The target was tRNA 2-thiouridine synthesizing protein E from Paucidesulfovibrio.

Target sequence: MATVEFNGKSFEVDEDGFLQSFDGWNPDWVEYVKEQEGIAEITDDHQKVIEFLQDYYKKNGIAPMVRILSKVTGFKLKQIYELFPSGPGKGACKMAGLPKPTGCV

Starting minibinder sequence: GLDWEEAVYELIGTPEELENIKNELLKMPEKDMKEELKDMEEFLREARKNPKYRRMLRDMKEMYRQFKKYFRFYKRLKKLLKKNQ

The two are predicted to dock like this:
Amino acid sequence: MATVEFNGKSFEVDEDGFLQSFDGWNPDWVEYVKEQEGIAEITDDHQKVIEFLQDYYKKNGIAPMVRILSKVTGFKLKQIYELFPSGPGKGACKMAGLPKPTGCV
Amino acid sequence: GLDWEEAVYELIGTPEELENIKNELLKMPEKDMKEELKDMEEFLREARKNPKYRRMLRDMKEMYRQFKKYFRFYKRLKKLLKKNQ
């Protein structure tokens, strides 16, 4: 529905601000979402979550359940909210360029 | 009472997603799922006391409710599988 301009690049987003397609993702999207979320810095812990989410999505065609994310990364839900203030779905999955979750808890 | 198929369908949108989730659920020990639920409850208690987290409370309560429905489904699935052995 809309286009976001950031750092000289354009991103097509849905009404909730998620990328329309994962194919439109690049590292500048991470910086854009970081600023929208008020995150001061993208740390190694953030990258670990993002990379797992993307790898899982590429292999399975869906976002992982939050419990799977938590078990594989070792981050409890509290730690995920500390990394991503809007949570695993609206925060982490959005930053990773995954579609809006329908089957995640 | 929520039907287990309906609960799964509300959590999982497609038959393929459902099958993938069922396989992952069957590998998960109930102890791990109980620990996750306990961690959510502890975080909710902290979030009510700490202004830093108060804006997250609504979303956390919703996720907690969905996880409890999901855990009920998981327990029912395990019982069905035991009876079919």
């Amino acid at each position: 529905m809309a286009t976001v301009e950031f750092n000289g690049k354009s991103f097509e987003v849905d009404e909730d601000g998620f990328l329309q397609s994962f194919d439109g993702w690049n590292p500048d999207w991470v910086e854009y979402v970081k600023e929208q979320e008020g995150i001061a810095e993208i740390t190694d812990d953030h990258q670990k979550v993002i990379e797992f989410l993307q790898d899982y999505y590429k292999k399975n065609g869906i976002a992982p359940m939050v419990r799977i994310l938590s078990k594989v990364t070792g981050f409890k839900l509290k730690q995920i909210y500390e990394l991503f203030p809007s949570g695993p779905g609206k925060g982490a999955c959005k930053m990773a360029g995954l579609p809006k979750p329908t089957g995640c808890v | 009472g929520l039907d287990w198929e309906e609960a799964v369908y509300e959590l999982i949108g497609t038959p393929e997603e459902l099958e993938n989730i069922k396989n992952e659920l069957l590998k998960m020990p109930e102890k791990d799922m109980k620990e996750e639920l306990k961690d959510m409850e502890e975080f909710l208690r902290e979030a009510r006391k700490n202004p830093k987290y108060r804006r997250m409370l609504r979303d956390m309560k919703e996720m907690y409710r969905q996880f409890k429905k999901y855990f009920r489904f998981y327990k029912r699935l395990k019982k069905l599988l035991k009876k079919n052995q």

All structures and binding outcomes here were predicted from computer models of the interface, not measured.

The Met60→Tyr/Gln66→Met variant's predicted affinity sank below that of the starting design, which served as the first template. On the binder's fourth helix, Met60 had rested against target Leu77 and Tyr81, while Gln66 had only grazed target Cys104 and Val105. The variant could not be placed reliably on the target. A tyrosine ring may have been too bulky for the space that methionine filled, but neither swap was tested alone. Both were dropped.

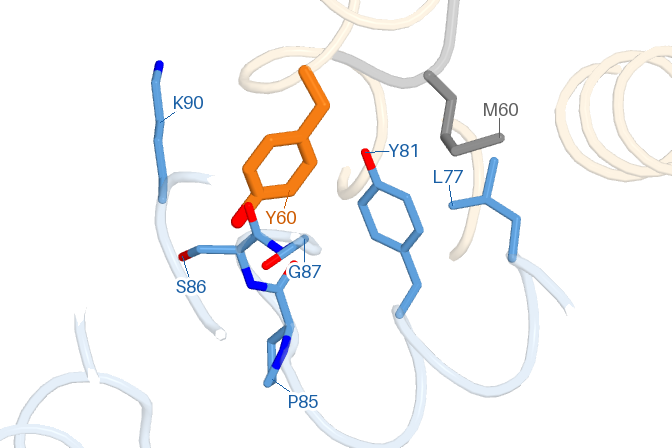
Met60→Tyr near target Leu77 and Tyr81, with the variant overlaid on the earlier pose, the old side chain in gray, the new one in orange and target residues in blue. These views use one predicted model apiece and draw its polar contacts as dashes; only those that persist from model to model count as bonds in the text.

Introduced into the template, Met28→Gln produced no net change in predicted binding. Methionine in this binder loop had leaned on target Arg67. Glutamine hydrogen-bonded to that arginine and also touched target Met65, so a polar contact apparently served about as well as a nonpolar one. The template kept its methionine.

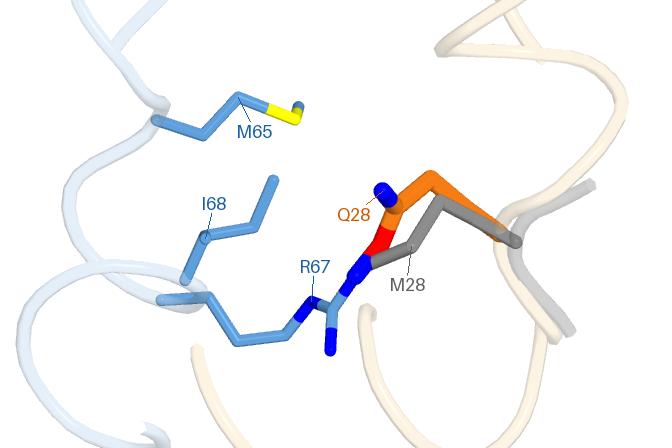
Met28→Gln beside target Met65, Arg67 and Ile68, with the old binder overlaid on the new pose.

For Asp59→Asn, the short version was better predicted binding. Aspartate on the binder's fourth helix had scarcely reached target Tyr81, whereas asparagine hydrogen-bonded to the backbone of target Ser86. An amide can donate a hydrogen bond where a charged carboxylate cannot, which may explain the gain. Elsewhere, binder Leu25, Asp32 and Arg55 picked up contacts with target Met65, Arg67 and Glu37, respectively. This variant became the template.

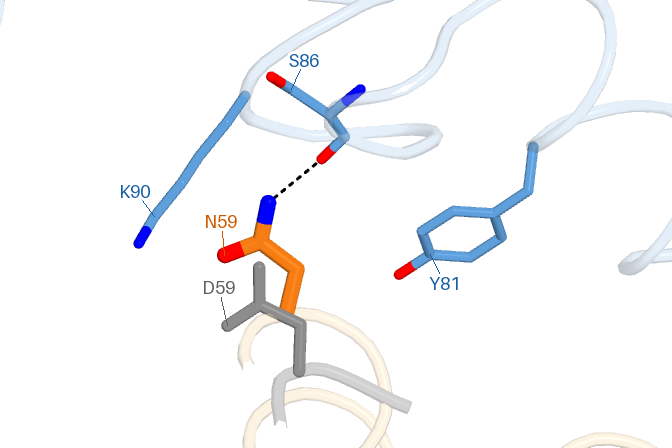
Asp59→Asn with target Tyr81, Ser86 and Lys90.

The Phe67→Glu variant's modelled affinity fell below the template's. Binder Phe67 had packed against target Met65, and the glutamate formed a salt bridge with target Arg67 instead. Meanwhile, binder Glu35 and Glu36 lost their own bridges to that arginine. The new charge seems to have competed for a partner that was already engaged, while giving up nonpolar packing. The swap was discarded.

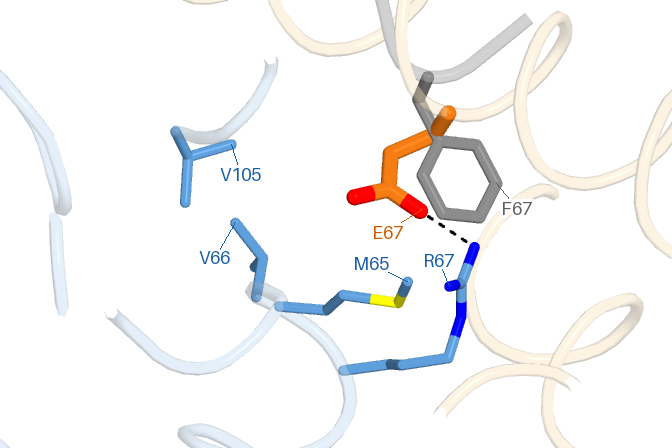
Phe67→Glu among target Met65, Val66, Arg67 and Val105.

Placed in the template, Glu36→Met produced a gain in predicted binding. Glutamate on the binder's third helix had lain against target Val66 and Arg67, forming a salt bridge with the latter. Methionine kept the packing without the charge, plausibly a better match for the nonpolar valine. Binder Asp39 and Glu46 also gained contacts with target Leu77 and Lys78, respectively, although binder Glu62 lost its bridge to target Lys90. Met36 was carried forward.

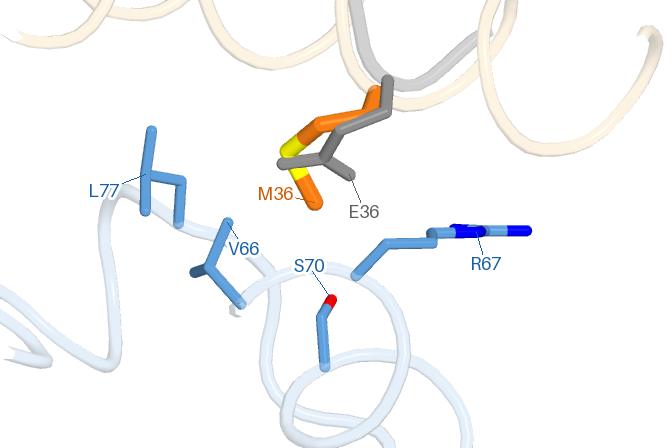
Glu36→Met with target Val66, Arg67, Ser70 and Leu77.

The prediction for Asp32→Tyr/Met60→Phe, in short, was far worse binding. Binder Asp32 had formed salt bridges with target Arg67 and Lys71, and binder Met60 had sat against target Leu77 and Tyr81. No dependable bound arrangement emerged for the variant. Lost charge pairing, crowding by the new rings, or both could have been responsible, and the template stayed as it was.

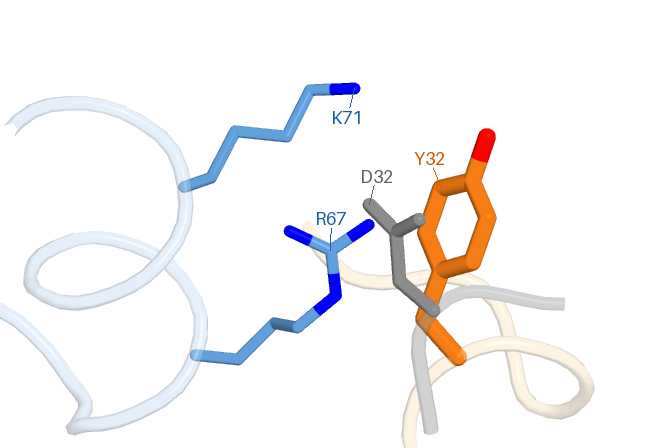
Asp32→Tyr with target Arg67 and Lys71.

The Met28→Gln/Gln66→Asn variant's computed affinity stayed about level with the template's. Binder Met28 had by now been packing against target Arg67 and Ile68, which glutamine only brushed. At binder position 66, a faint contact with target Cys104 and Val105 gave way to a faint one with Gly103. Gains and losses elsewhere may have offset each other, and neither swap was kept.

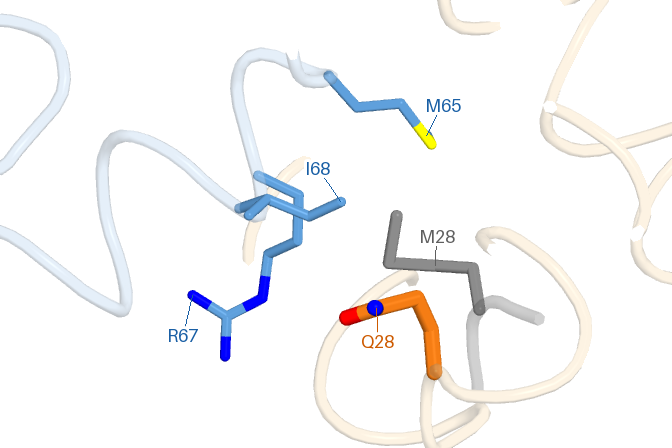
Met28→Gln with target Met65, Arg67 and Ile68.

Introduced together, Ile12→Glu/Phe43→Tyr produced a loss in predicted binding. Binder position 12, in a loop, hardly touched target Thr102 with either side chain. On the binder's third helix, Phe43 had lain against target Lys78 and Tyr81, and tyrosine reached Leu77 as well. However, binder Asp39 lost its hold on that leucine, and binder Glu46 stopped packing against the lysine. The added hydroxyl may have disturbed these neighbours. The pair was set aside.

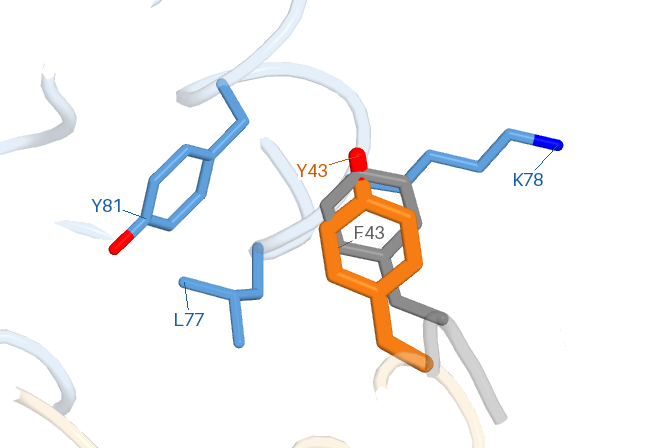
Phe43→Tyr with target Leu77, Lys78 and Tyr81.

For Met63→Phe, the short version was far worse predicted binding. Methionine on the binder's fourth helix had nestled among target Val66, Leu77, Tyr81 and Pro88. Phenylalanine reached target Cys104 but gave up Tyr81, and binder Asp39 again came away from target Leu77. A rigid ring probably fitted this spot less well than a flexible chain, even though both were hydrophobic. The template was unchanged.

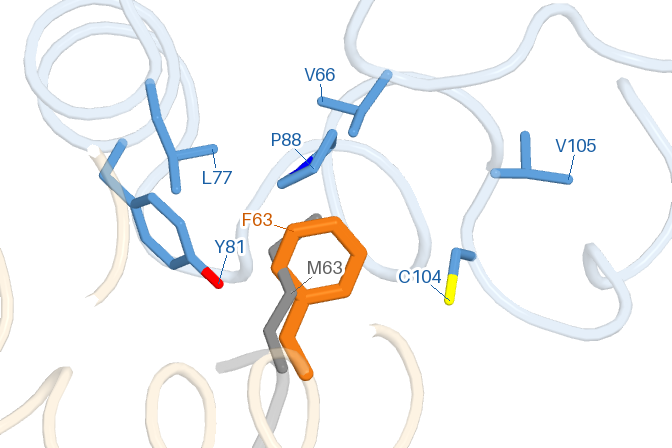
Met63→Phe among target Val66, Leu77, Tyr81, Pro88 and Cys104.

With Phe43→Tyr alone, predicted affinity sank far below the template's. Binder Phe43 had packed against target Lys78 and Tyr81, but the variant gave no trustworthy model of the complex. This result isolated the cost of a single hydroxyl, perhaps from crowding or from burying a polar group. The contacts did not explain why the loss had been milder alongside Ile12→Glu. Phenylalanine stayed.

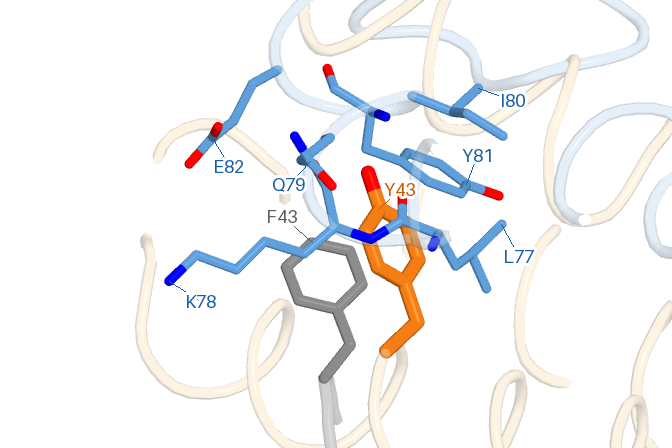
Phe43→Tyr near target Leu77, Lys78, Tyr81 and Glu82, with the variant overlaid on the earlier pose.

Introduced into the template, Glu24→Gln/Met60→Leu produced a gain in modelled binding. On the binder's second helix, Glu24 had simply rested on target Met65. Glutamine hydrogen-bonded to the backbone of target Ala63 and Met65 and packed against Pro64, Met65 and Ile68. Leucine at binder position 60 kept the contact with target Tyr81 but not with Leu77. The amide's backbone bonds offered an attractive explanation, although the two swaps were never separated. Both entered the template.

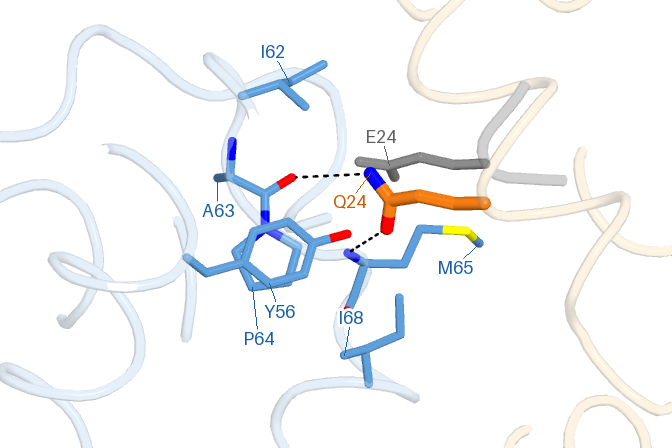
Glu24→Gln with target Ile62, Ala63, Pro64, Met65 and Ile68.

In brief, Glu35→Asp made no real difference to predicted binding. Both acids reached from the binder's third helix to form a salt bridge with target Arg67, whose long, flexible side chain could presumably accommodate either length. The template retained glutamate.

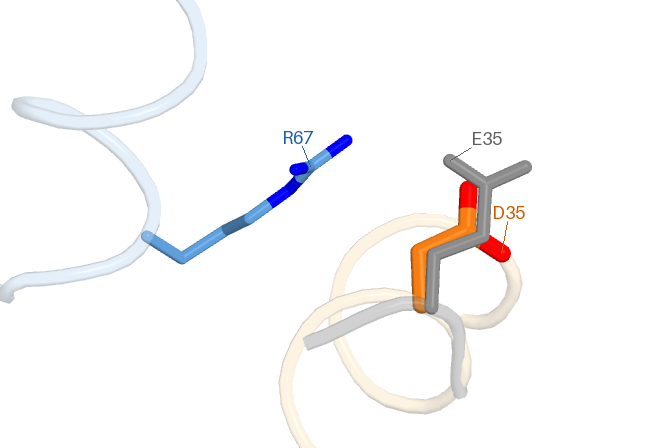
Glu35→Asp beside target Arg67.

The Glu35→Met variant's predicted affinity also stayed level with the template's. Methionine gave up the salt bridge and only skimmed target Arg67, and a backbone hydrogen bond between that arginine and binder Asp32 disappeared too. The bridge from binder position 35 therefore seemed to contribute little, as is common for ion pairs exposed to water. This swap was not adopted.

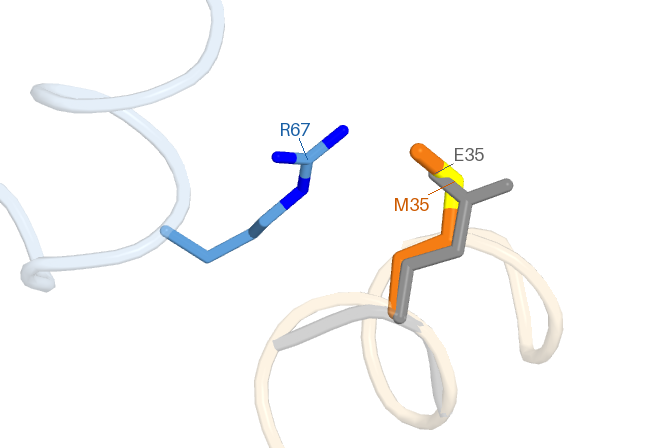
Glu35→Met beside target Arg67.

Made in the template, Met36→Asp/Leu60→Tyr produced a large loss in predicted binding. Binder Met36 had covered target Val66, Arg67 and Leu77, and binder Leu60 had touched target Tyr81. The variant found no convincing position on the target. A short, charged side chain would be expected to replace methionine's packing poorly, and every variant with a ring at binder position 60 had been similarly hard to place. Either swap could have been responsible, and both were dropped.

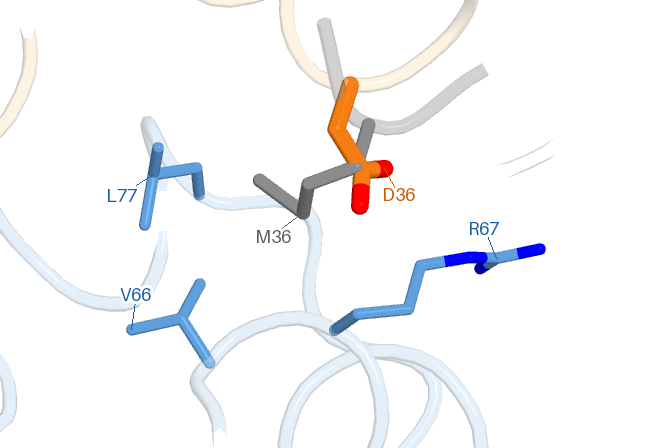
Met36→Asp with target Val66, Arg67 and Leu77.

For Glu35→Gly/Met63→Phe, the short version was worse predicted binding. Glycine lost the bridge to target Arg67 and made no lasting contact in its place; it also tends to destabilize helices. Phenylalanine kept methionine's contacts with target Val66, Leu77 and Val105 but lost Tyr81 and Pro88. This echoed the earlier loss of Tyr81 with the same swap, though the smaller penalty here had no clear explanation. Neither swap was kept.

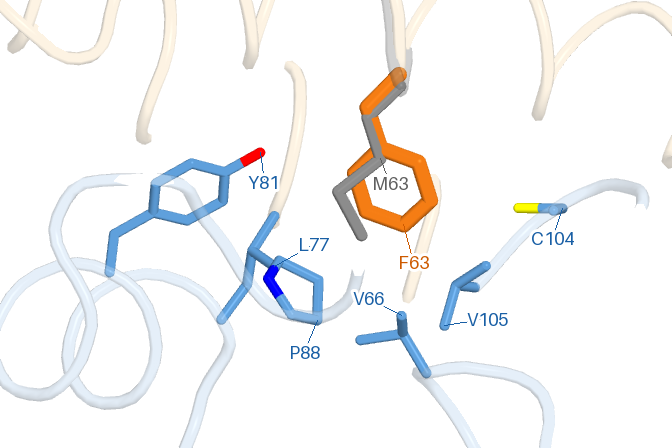
Met63→Phe among target Val66, Leu77, Tyr81, Pro88 and Val105.

The Ile12→Ala/Met63→Asp variant's predicted affinity rose above the template's. Alanine, like isoleucine, only grazed target Thr102. Aspartate surrendered much of methionine's nonpolar packing, but stayed against target Val105 and hydrogen-bonded to target Tyr81. Binder Asn59 also gained packing and a backbone hydrogen bond with that tyrosine. A small polar residue may have let the fourth helix engage it more closely, although a contribution from the alanine could not be excluded. This variant became the template.

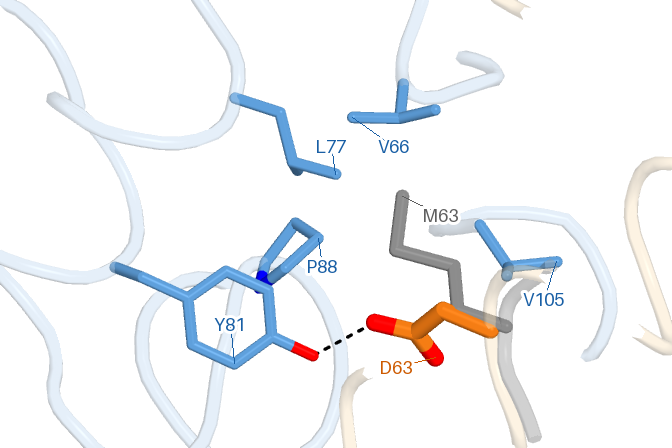
Met63→Asp among target Val66, Leu77, Tyr81, Pro88 and Val105.

Introduced into that template, Lys52→His/Leu60→Ile produced a loss in computed binding. In a binder loop, histidine hydrogen-bonded to target Glu82, which lysine had hardly reached. Isoleucine still lay against target Tyr81 but lacked the backbone hydrogen bond seen with leucine. Binder Asp39 and Arg55 also lost their bonds to the backbone of target Leu77 and Glu37, respectively. Isoleucine branches close to the main chain and may have shifted how the helix sat, but its effect was not isolated. The pair was rejected.

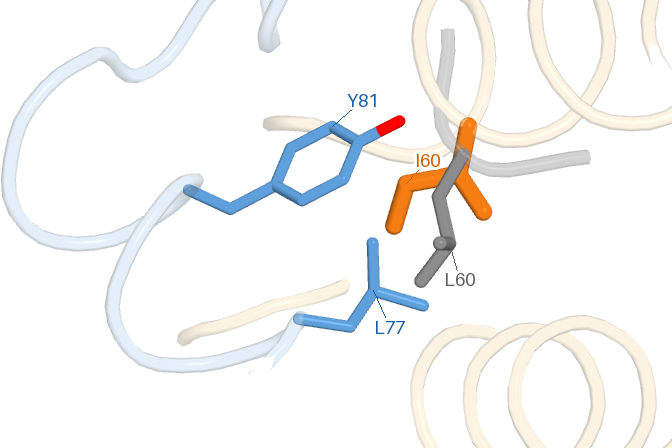
Leu60→Ile with target Leu77 and Tyr81.

The prediction for Leu25→Tyr, in short, was worse binding. Leucine on the binder's second helix had packed against target Met65, and tyrosine kept that contact while adding target Cys104. However, binder Tyr70 lost both its packing against target Met65 and its hydrogen bond to the backbone of target Thr102. The larger ring probably displaced a useful neighbour, so leucine stayed.

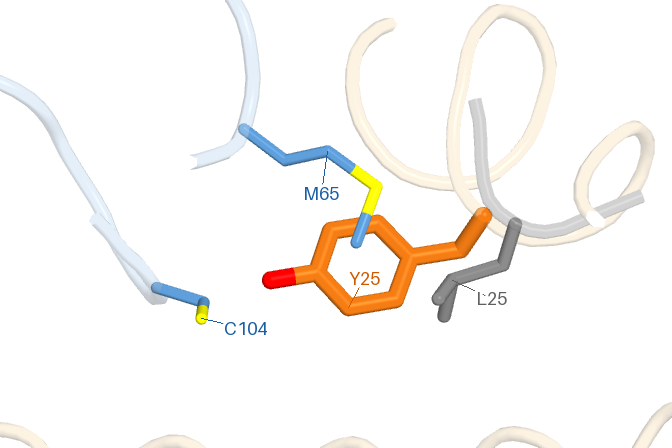
Leu25→Tyr with target Met65 and Cys104.

The best design overall carried Ile12→Ala/Glu24→Gln/Glu36→Met/Asp59→Asn/Met60→Leu/Met63→Asp. It was predicted to bind far better than the starting design, and its interface was modelled with confidence.

Final sequence: GLDWEEAVYELAGTPEELENIKNQLLKMPEKDMKEMLKDMEEFLREARKNPKYRRMLRNLKEDYRQFKKYFRFYKRLKKLLKKNQ

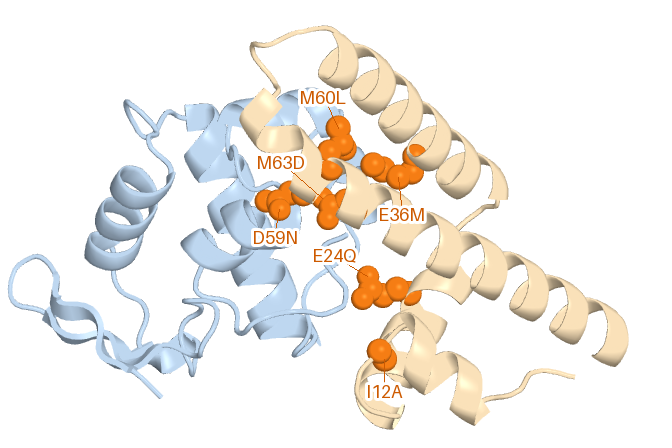
The whole final complex, with the target in pale blue, the binder in pale orange and the side chains that differ from the start as orange spheres.

Taken together, the predictions favored a binder that surrounded target Leu77 and Tyr81 with closely fitted side chains. On the binder's third helix, this meant methionine at 36, which also covered target Val66 and Arg67, and phenylalanine at 43, supported by the unchanged Asp39 and Met40. On its fourth helix, it meant a neutral amide at 59, a nonaromatic hydrophobic residue such as leucine at 60, and a small hydrogen-bond acceptor such as aspartate at 63. Around target Met65, the favored binder offered Gln24 for backbone hydrogen bonds and Leu25 and Tyr70 for packing. Binder Asp32, Glu46 and Glu62 paired with the target's basic residues, whereas binder positions 28 and 35 tolerated some change. The preferences at binder positions 24, 32 and 60, and for aspartate at 63, came from paired swaps and were correspondingly less certain.

The predictions disfavored new aromatic rings at binder positions 25 and 63, and probably at 60, along with a hydroxyl on the ring at 43 and an acid at 67. They also gave reason for caution about replacing binder Asp32 or putting an acid back at 36. Across these variants, a new contact was often no help when other binder residues lost theirs in exchange.